# Tuning a minibinder against a sigma-70 region 2 protein

The target is an RNA polymerase sigma-70 region 2 domain-containing protein from Carnobacteriaceae.

Target sequence: MADDKWIIKTIKNRNEQGLEELISKYGRLLKAIIQKHLYALPGHQDECLNDVFLAVWNNIDQYDPSKASFKNWVAVIAKYRSINTLKKYRNELNTVGWEEHLETQHVHNDKPLSEELWEIQLEELLAPLNGKDRIMFKDIFESKDSTEVIAEKHDLTTGALYSRFSRGKSKIRRHFEKKGESRNE

Starting binder: MDPFAFIMYAELTFGGLAALSEEERQEAAQEAHYLLENYPDDPEIRRRSEEFLFNLEAYRFRREFMEFKL

Co-folded model of the target and the binder:
Amino acid sequence: MADDKWIIKTIKNRNEQGLEELISKYGRLLKAIIQKHLYALPGHQDECLNDVFLAVWNNIDQYDPSKASFKNWVAVIAKYRSINTLKKYRNELNTVGWEEHLETQHVHNDKPLSEELWEIQLEELLAPLNGKDRIMFKDIFESKDSTEVIAEKHDLTTGALYSRFSRGKSKIRRHFEKKGESRNE
Amino acid sequence: MDPFAFIMYAELTFGGLAALSEEERQEAAQEAHYLLENYPDDPEIRRRSEEFLFNLEAYRFRREFMEFKL
Repeated sequence: MADDKWIIKTIKNRNEQGLEELISKYGRLLKAIIQKHLYALPGHQDECLNDVFLAVWNNIDQYDPSKASFKNWVAVIAKYRSINTLKKYRNELNTVGWEEHLETQHVHNDKPLSEELWEIQLEELLAPLNGKDRIMFKDIFESKDSTEVIAEKHDLTTGALYSRFSRGKSKIRRHFEKKGESRNE
Repeated sequence: MDPFAFIMYAELTFGGLAALSEEERQEAAQEAHYLLENYPDDPEIRRRSEEFLFNLEAYRFRREFMEFKL
């Protein structure tokens, strides 16, 4: 299997062999993610998978390794496309602004795709936390401010910020370890 | 440890931490620990060293879950 750097570089050069290696290395993972979210719409799963590959191809130049591993980035794209496909077919009977929604989609989503996917993934990571701690964690992960400034924004000392981060980290880790835990141990 | 070199590392955000190799991150962590042990009464060195170690912990935690939990 080609490593991720080779896949990324090859897709950036618009060489279709990069997509072939993406499918070879990550196709089963991406399909599993799509099936998880689109189990109620099996007839749309193949289309969604193709949308994922197209999205990777069209947006590879926006991939930022400082924000996510390539594996995580493509997996989040699969999740994003699955959720959008689900919304599309659940909402087709709703009359709220379908034509206007299509015409203004870029206005509503003026962020780069990689930033939008990062926000979705971050929200899911932080979901086990209460709302106040979610905001604090977002600041810790995204702010350029010092920890003293962040702590002050949240009415904390820096020691209290560190302690609340540690506790929230444990809560997140417990939540996601249950999903990946081996039955043997 | 040269405090000016440490000041440069202490200003790193997640973008700066991502640009380092894992070896460089580990060296910076060792320097931060060294400064805490050898200059415990200097409040600026203590604050910057603790902040760097916290940011490194937060960076590694975020990266671990972004790579692992999908």

All structures and binding changes described here are computed predictions, not measurements.

## Mutant 1

What happens with F to A at position 61 and R to V at position 62? Binder F61 rests against target K169, I172 and R173, and binder R62 against W118 and F141.

Prediction: Computed binding goes down sharply, and the model finds no reliable placement. The smaller side chains probably leave too much of this surface uncovered.

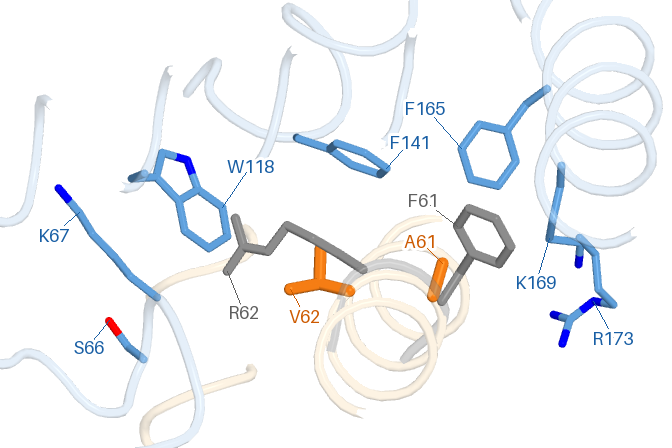
F to A at 61 and R to V at 62 (old gray, new orange), overlaid on the earlier pose near target F141 and K169 (blue). These views use one predicted model apiece and draw its polar contacts as dashes; the discussion ignores those that don't recur across predictions.

## Mutant 2

How about N to M at position 55 and F to V at position 68? The original residues only graze target T147 and N72, respectively.

Prediction: Predicted affinity is much higher, and this becomes the working design. Binder M55 settles against target T147, while V68 meets target I33, A75 and V76 and hydrogen-bonds through its backbone to N72. Better nonpolar packing at either site could explain the gain.

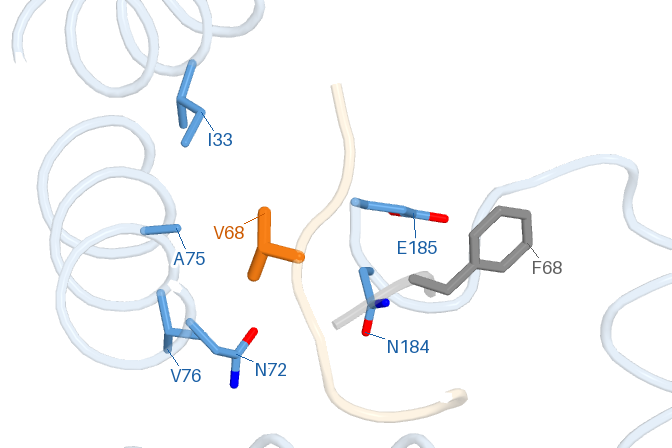
F to V at 68 in the new pose, near target I33, A75 and V76.

## Mutant 3

What follows from R to E at position 62 and E to K at position 64? Binder R62 hydrogen-bonds to the target backbone at S66, K67 and F141, and E64 forms a salt bridge with target R173.

Prediction: The pair is expected to reduce affinity. E62 keeps only a contact with target F141, and K64 has no steady partner. Lost contacts and repulsion from R173 may both contribute.

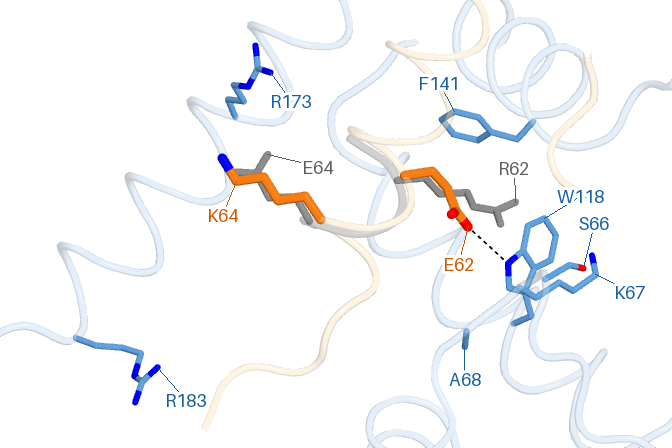
R to E at 62 and E to K at 64, near target F141 and R173.

## Mutant 4

What about E to L at position 51 and E to R at position 64? Binder E51 hydrogen-bonds to the backbone of target T147, while E64 pairs with target R173.

Prediction: By the model, this mutant is far less likely to bind and has no dependable pose. Leucine cannot make that side-chain hydrogen bond, and arginine may repel R173.

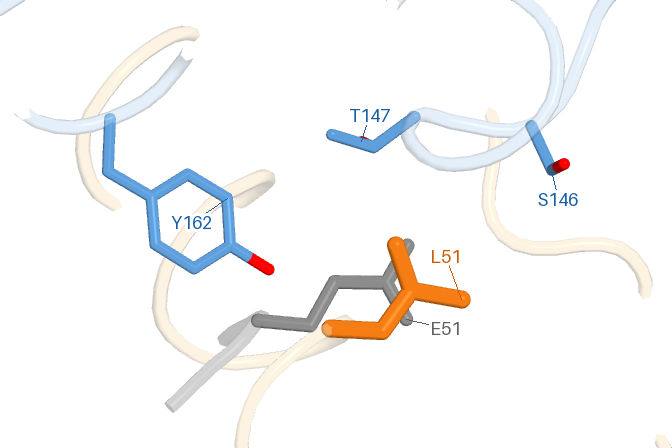
E to L at 51, near target S146, T147 and Y162.

## Mutant 5

What if we combine F to G at position 61, R to V at 62, V to N at 68 and K to W at 69? Binder F61 and R62 share target F141, V68 touches target I33, A75 and V76, and K69 has no regular partner.

Prediction: Predicted affinity is much lower, with no trustworthy pose. Three packing side chains change at once, and glycine may also loosen the helix.

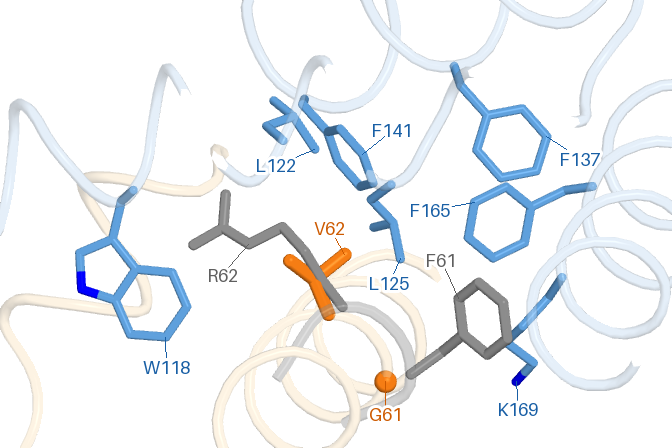
R to V at 62 and F to G at 61, near target W118 and F141.

## Mutant 6

How do E to A at position 57 and F to L at position 61 fare? Binder E57 forms a salt bridge with target K169, and F61 touches target F141, K169, I172 and R173.

Prediction: Computed binding goes down. A57 loses the bridge, while L61 keeps several contacts and adds target F165 but misses R173. Leucine may be only a partial substitute for the ring, though either mutation could be responsible.

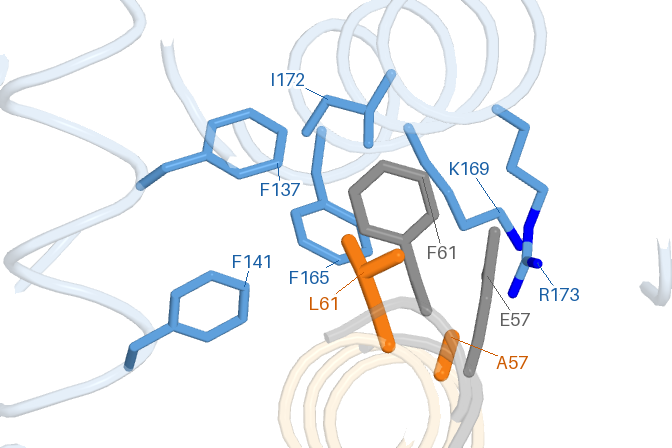
F to L at 61 and E to A at 57, near target F165 and K169.

## Mutant 7

What comes of F to L at position 54, E to L at 57, F to I at 61 and E to H at 64? Binder F54 sits among target I140, T147, Y162 and F165. The other three engage the target helix around K169 and R173.

Prediction: These mutations are expected to reduce affinity greatly, and the pose becomes uncertain. Removing two rings and two salt bridges together probably costs too much.

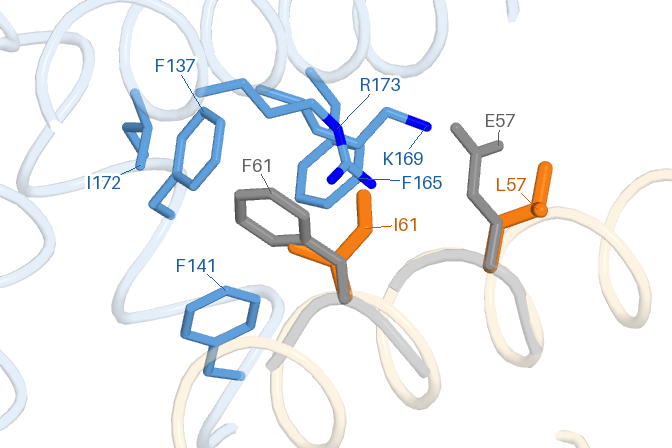
F to I at 61 and E to L at 57, overlaid on the earlier pose near target F165 and K169.

## Mutant 8

What about R to H at position 47, A to V at 58, F to D at 65 and M to S at 66? Binder R47 pairs with target E148, A58 touches target F165, and F65 and M66 cover a nonpolar patch around target L125.

Prediction: Computed binding goes down steeply, leaving no credible pose. Aspartate and serine are probably poor partners for that oily patch.

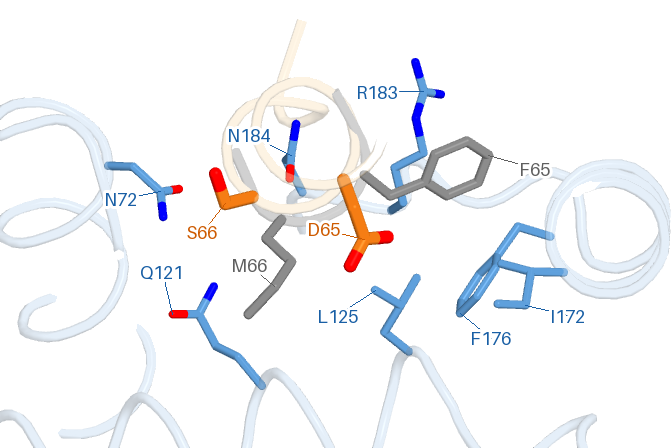
M to S at 66 and F to D at 65, overlaid on the earlier pose near target Q121 and L125.

## Mutant 9

What happens with E to V at position 57 and E to W at position 67? The first glutamate pairs with target K169, and the second lies against target N72.

Prediction: Predicted affinity is lower. V57 still touches K169, and W67 adds target V76, but the binder shifts and its R62 leaves target S66 and K67. The extra packing may not repay these losses and the missing salt bridge.

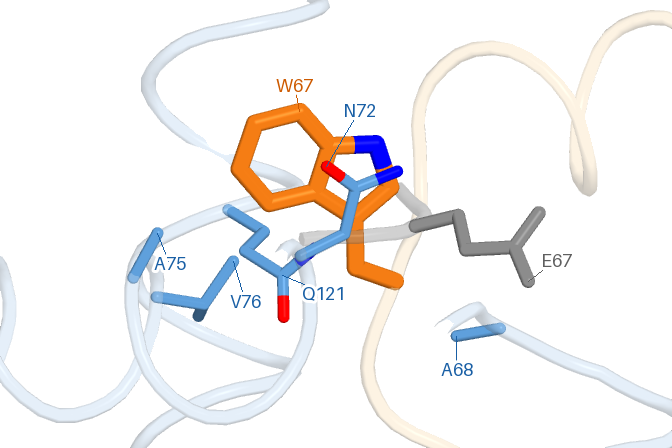
E to W at 67 in the new pose, near target N72 and V76.

## Mutant 10

How about F to V at position 54 and F to D at position 65? Binder F54 contacts target I140, T147, Y162 and F165, while F65 contacts target L125, I172, R173 and F176.

Prediction: The model finds this mutant much less likely to bind and cannot place it reliably. Valine may underfill one patch while aspartate brings a charge into the other.

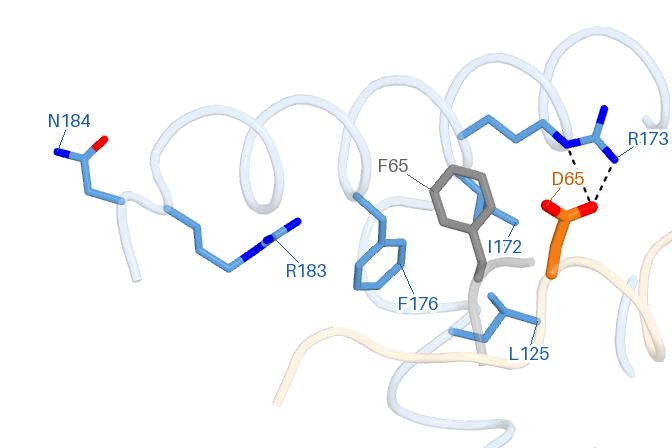
F to D at 65, near target L125, I172 and F176.

## Mutant 11

What do E to H at position 51 and K to Y at position 69 do? Binder E51 hydrogen-bonds to the backbone of target T147, and K69 makes no lasting contact.

Prediction: Predicted affinity is far lower. In a shifted pose, Y69 reaches target F176, E177 and R183, while H51 touches target S146 and T147 without the hydrogen bond. Losing that bond, and the packing of binder M55 against T147, may outweigh the additions.

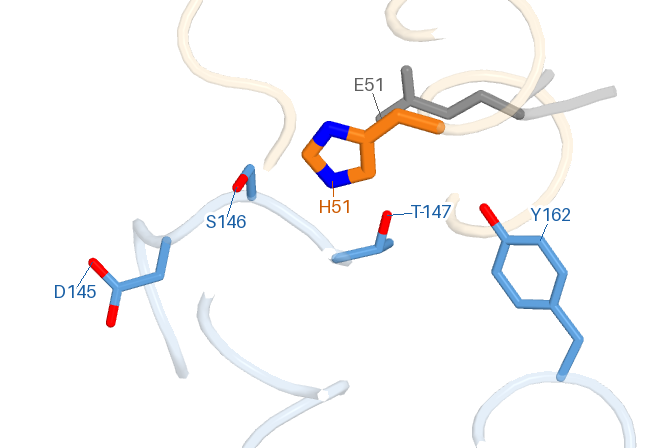
E to H at 51, near target S146 and T147.

## Mutant 12

What follows from R to K at position 63 and E to W at position 64? Binder R63 has no steady partner, and E64 pairs with target R173.

Prediction: Computed binding is about the same, so the working design stays. K63 remains unengaged, and W64 lies against R173. Packing a ring against arginine may compensate for the salt bridge.

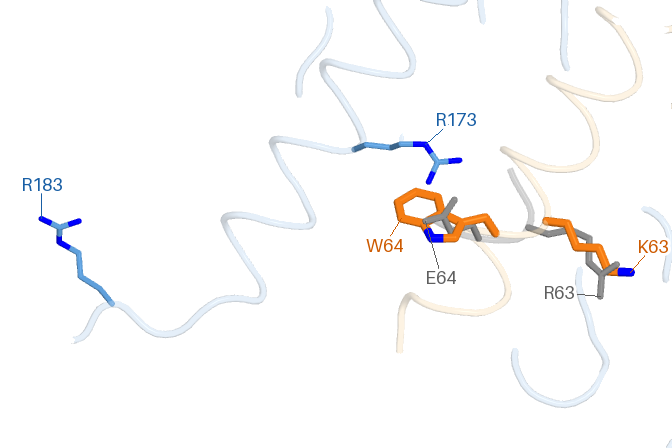
E to W at 64 and R to K at 63, near target R173 and R183.

## Mutant 13

What if we make F to V at position 54, A to F at 58, R to M at 62 and F to Q at 65? Binder F54 and A58 share target F165, R62 touches target W118 and F141, and F65 covers the patch around target L125.

Prediction: The set is expected to reduce affinity severely, with no reliable pose. Two interface rings disappear, and the new one may crowd a space that suits alanine.

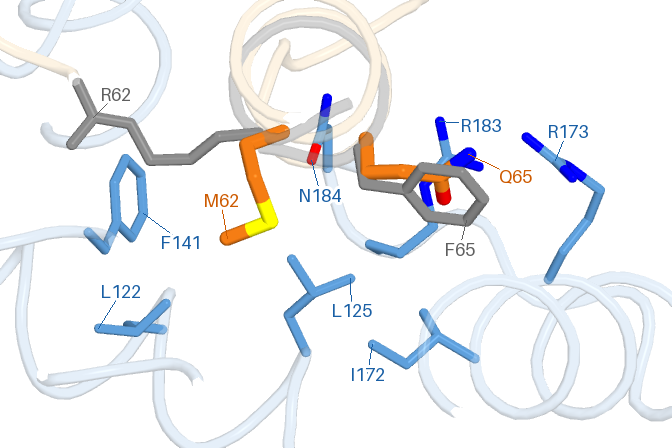
R to M at 62 and F to Q at 65, near target L125 and F141.

## Mutant 14

How do F to Y at position 14, M to F at 66, E to D at 67 and V to G at 68 fare? Binder F14 touches target F141, and M66 touches target W118, Q121, L122 and L125. Binder E67 and V68 both meet target N72.

Prediction: Computed binding goes up, giving a new working design. The pose shifts, with Y14 still against F141 and G68 only brushing N72. Binder F66 now meets target K67, A68 and Q121, and both it and D67 hydrogen-bond to target S69. This hold on the target loop may explain the gain, though no mutation is tested alone.

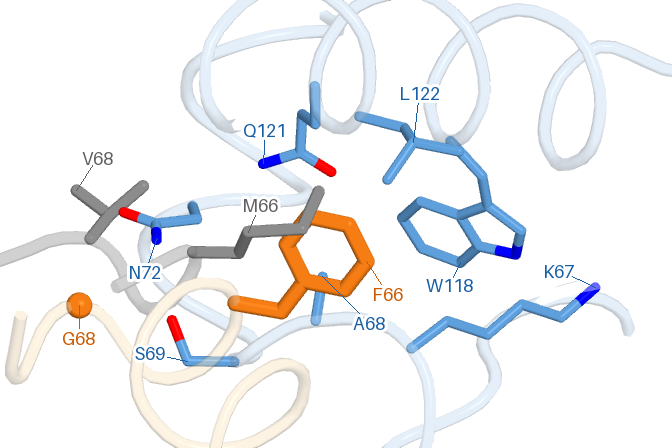
M to F at 66 and V to G at 68, near target K67, S69 and N72.

## Mutant 15

What about A to G at position 10 and F to V at position 66? Binder A10 has no steady target contact, while F66 lies against target K67, A68 and Q121.

Prediction: The pair is expected to enhance affinity and is carried forward. Binder V66 fits against target S66, K67 and A68, keeping the backbone-to-backbone bond with S69. A compact side chain may suit this loop. G10 remains unengaged, so contacts do not explain any part it plays.

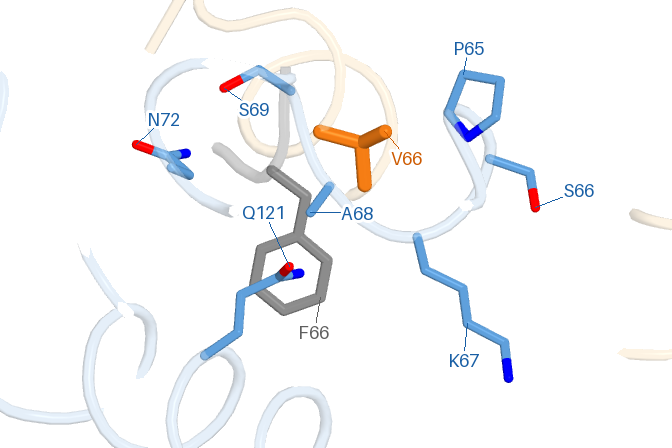
F to V at 66, near target S66, K67, A68 and S69.

## Mutant 16

What comes of M to R at position 55 and R to F at position 62? Binder M55 touches target I140 and T147, and R62 touches target W118 and F141.

Prediction: Predicted affinity is essentially unchanged, and neither mutation is kept. R55 hydrogen-bonds to the target backbone at I140, S143 and D145, while F62 adds target Q121, L122 and L125. The pose shifts and binder V66 leaves target S66 and K67, perhaps cancelling those gains.

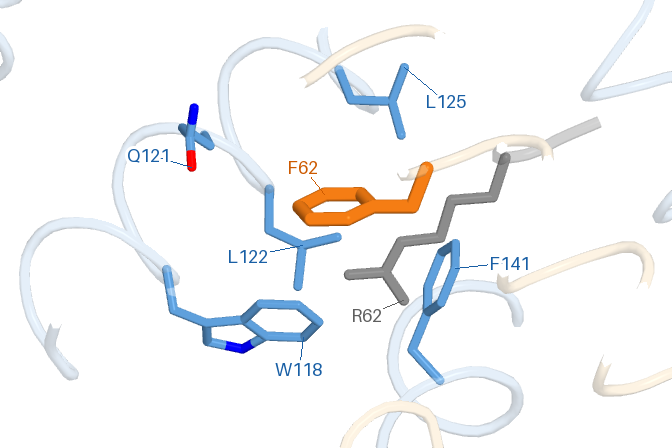
R to F at 62, near target W118, L125 and F141.

## Mutant 17

What happens with E to V at position 50 and F to E at position 54? Binder E50 grazes target Y162, and F54 sits among target I140, T147, Y162 and F165.

Prediction: Computed binding goes down markedly. V50 has no stable contact, and E54 retains only Y162. A carboxylate is probably a poor replacement for a ring on this largely nonpolar surface.

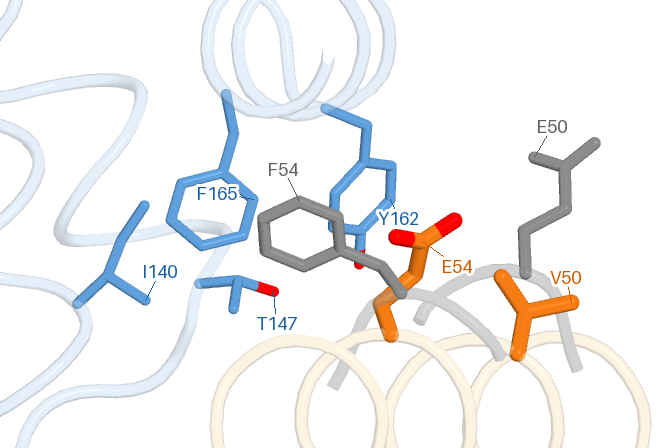
F to E at 54 and E to V at 50, near target Y162 and F165.

## Mutant 18

How about E to W at position 50, E to W at 57, A to L at 58 and R to L at 63? Binder E50 skims target Y162, E57 pairs with target K169, A58 touches target F165, and R63 hydrogen-bonds to the backbone of target S66.

Prediction: This mutant is far less likely to bind, by the model, and its placement is uncertain. Crowding near F165 and lost polar contacts are both plausible causes.

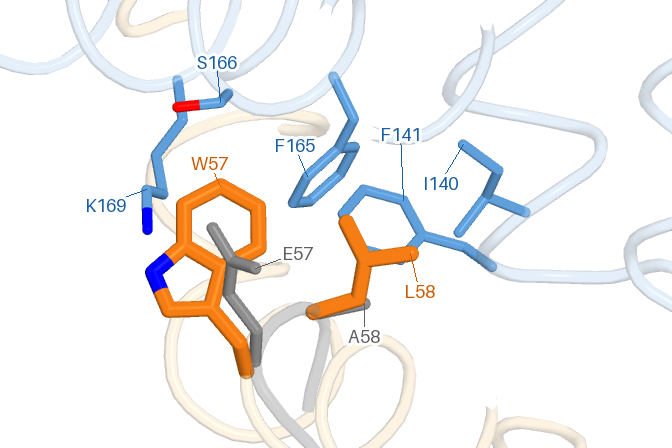
E to W at 57 and A to L at 58, overlaid on the earlier pose near target F165 and K169.

## What this target wants

Mutant 15 is the best design overall, with much higher predicted affinity than the start. It carries the new residues G10, Y14, M55, V66, D67 and G68.

Final binder: MDPFAFIMYGELTYGGLAALSEEERQEAAQEAHYLLENYPDDPEIRRRSEEFLFMLEAYRFRREFVDGKL

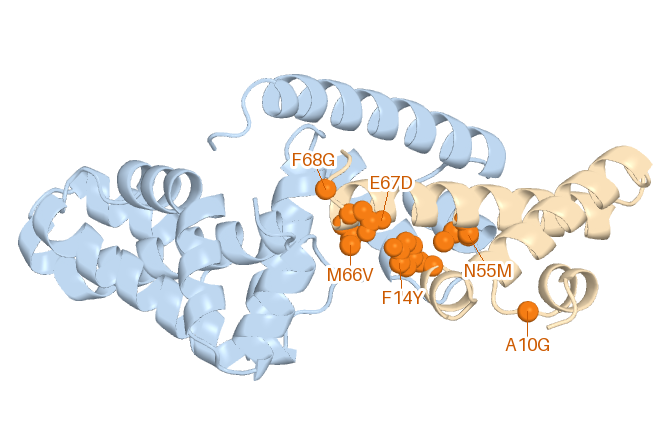
The final complex, with the target pale blue, the binder pale orange and side chains that differ from the start as orange spheres.

The predictions favor one binder helix presenting F54, F61 and F65 to the target's nonpolar surface, with small A58 among them and M55 alongside. Around this core, they favor binder E51 hydrogen-bonding to target T147, and binder R47 and E57 pairing with target E148 and K169. At binder position 66, a compact valine appears to suit the target loop from S66 to S69.

Binder position 62 seems to accept a large arginine or phenylalanine, and position 64 either glutamate or tryptophan. The predictions argue against shrinking the three core rings or making them polar, adding bulk at 58, replacing the glutamates at 51 and 57, or putting a positive charge at 64. Every mutant combines mutations, so these preferences for individual positions remain inferences.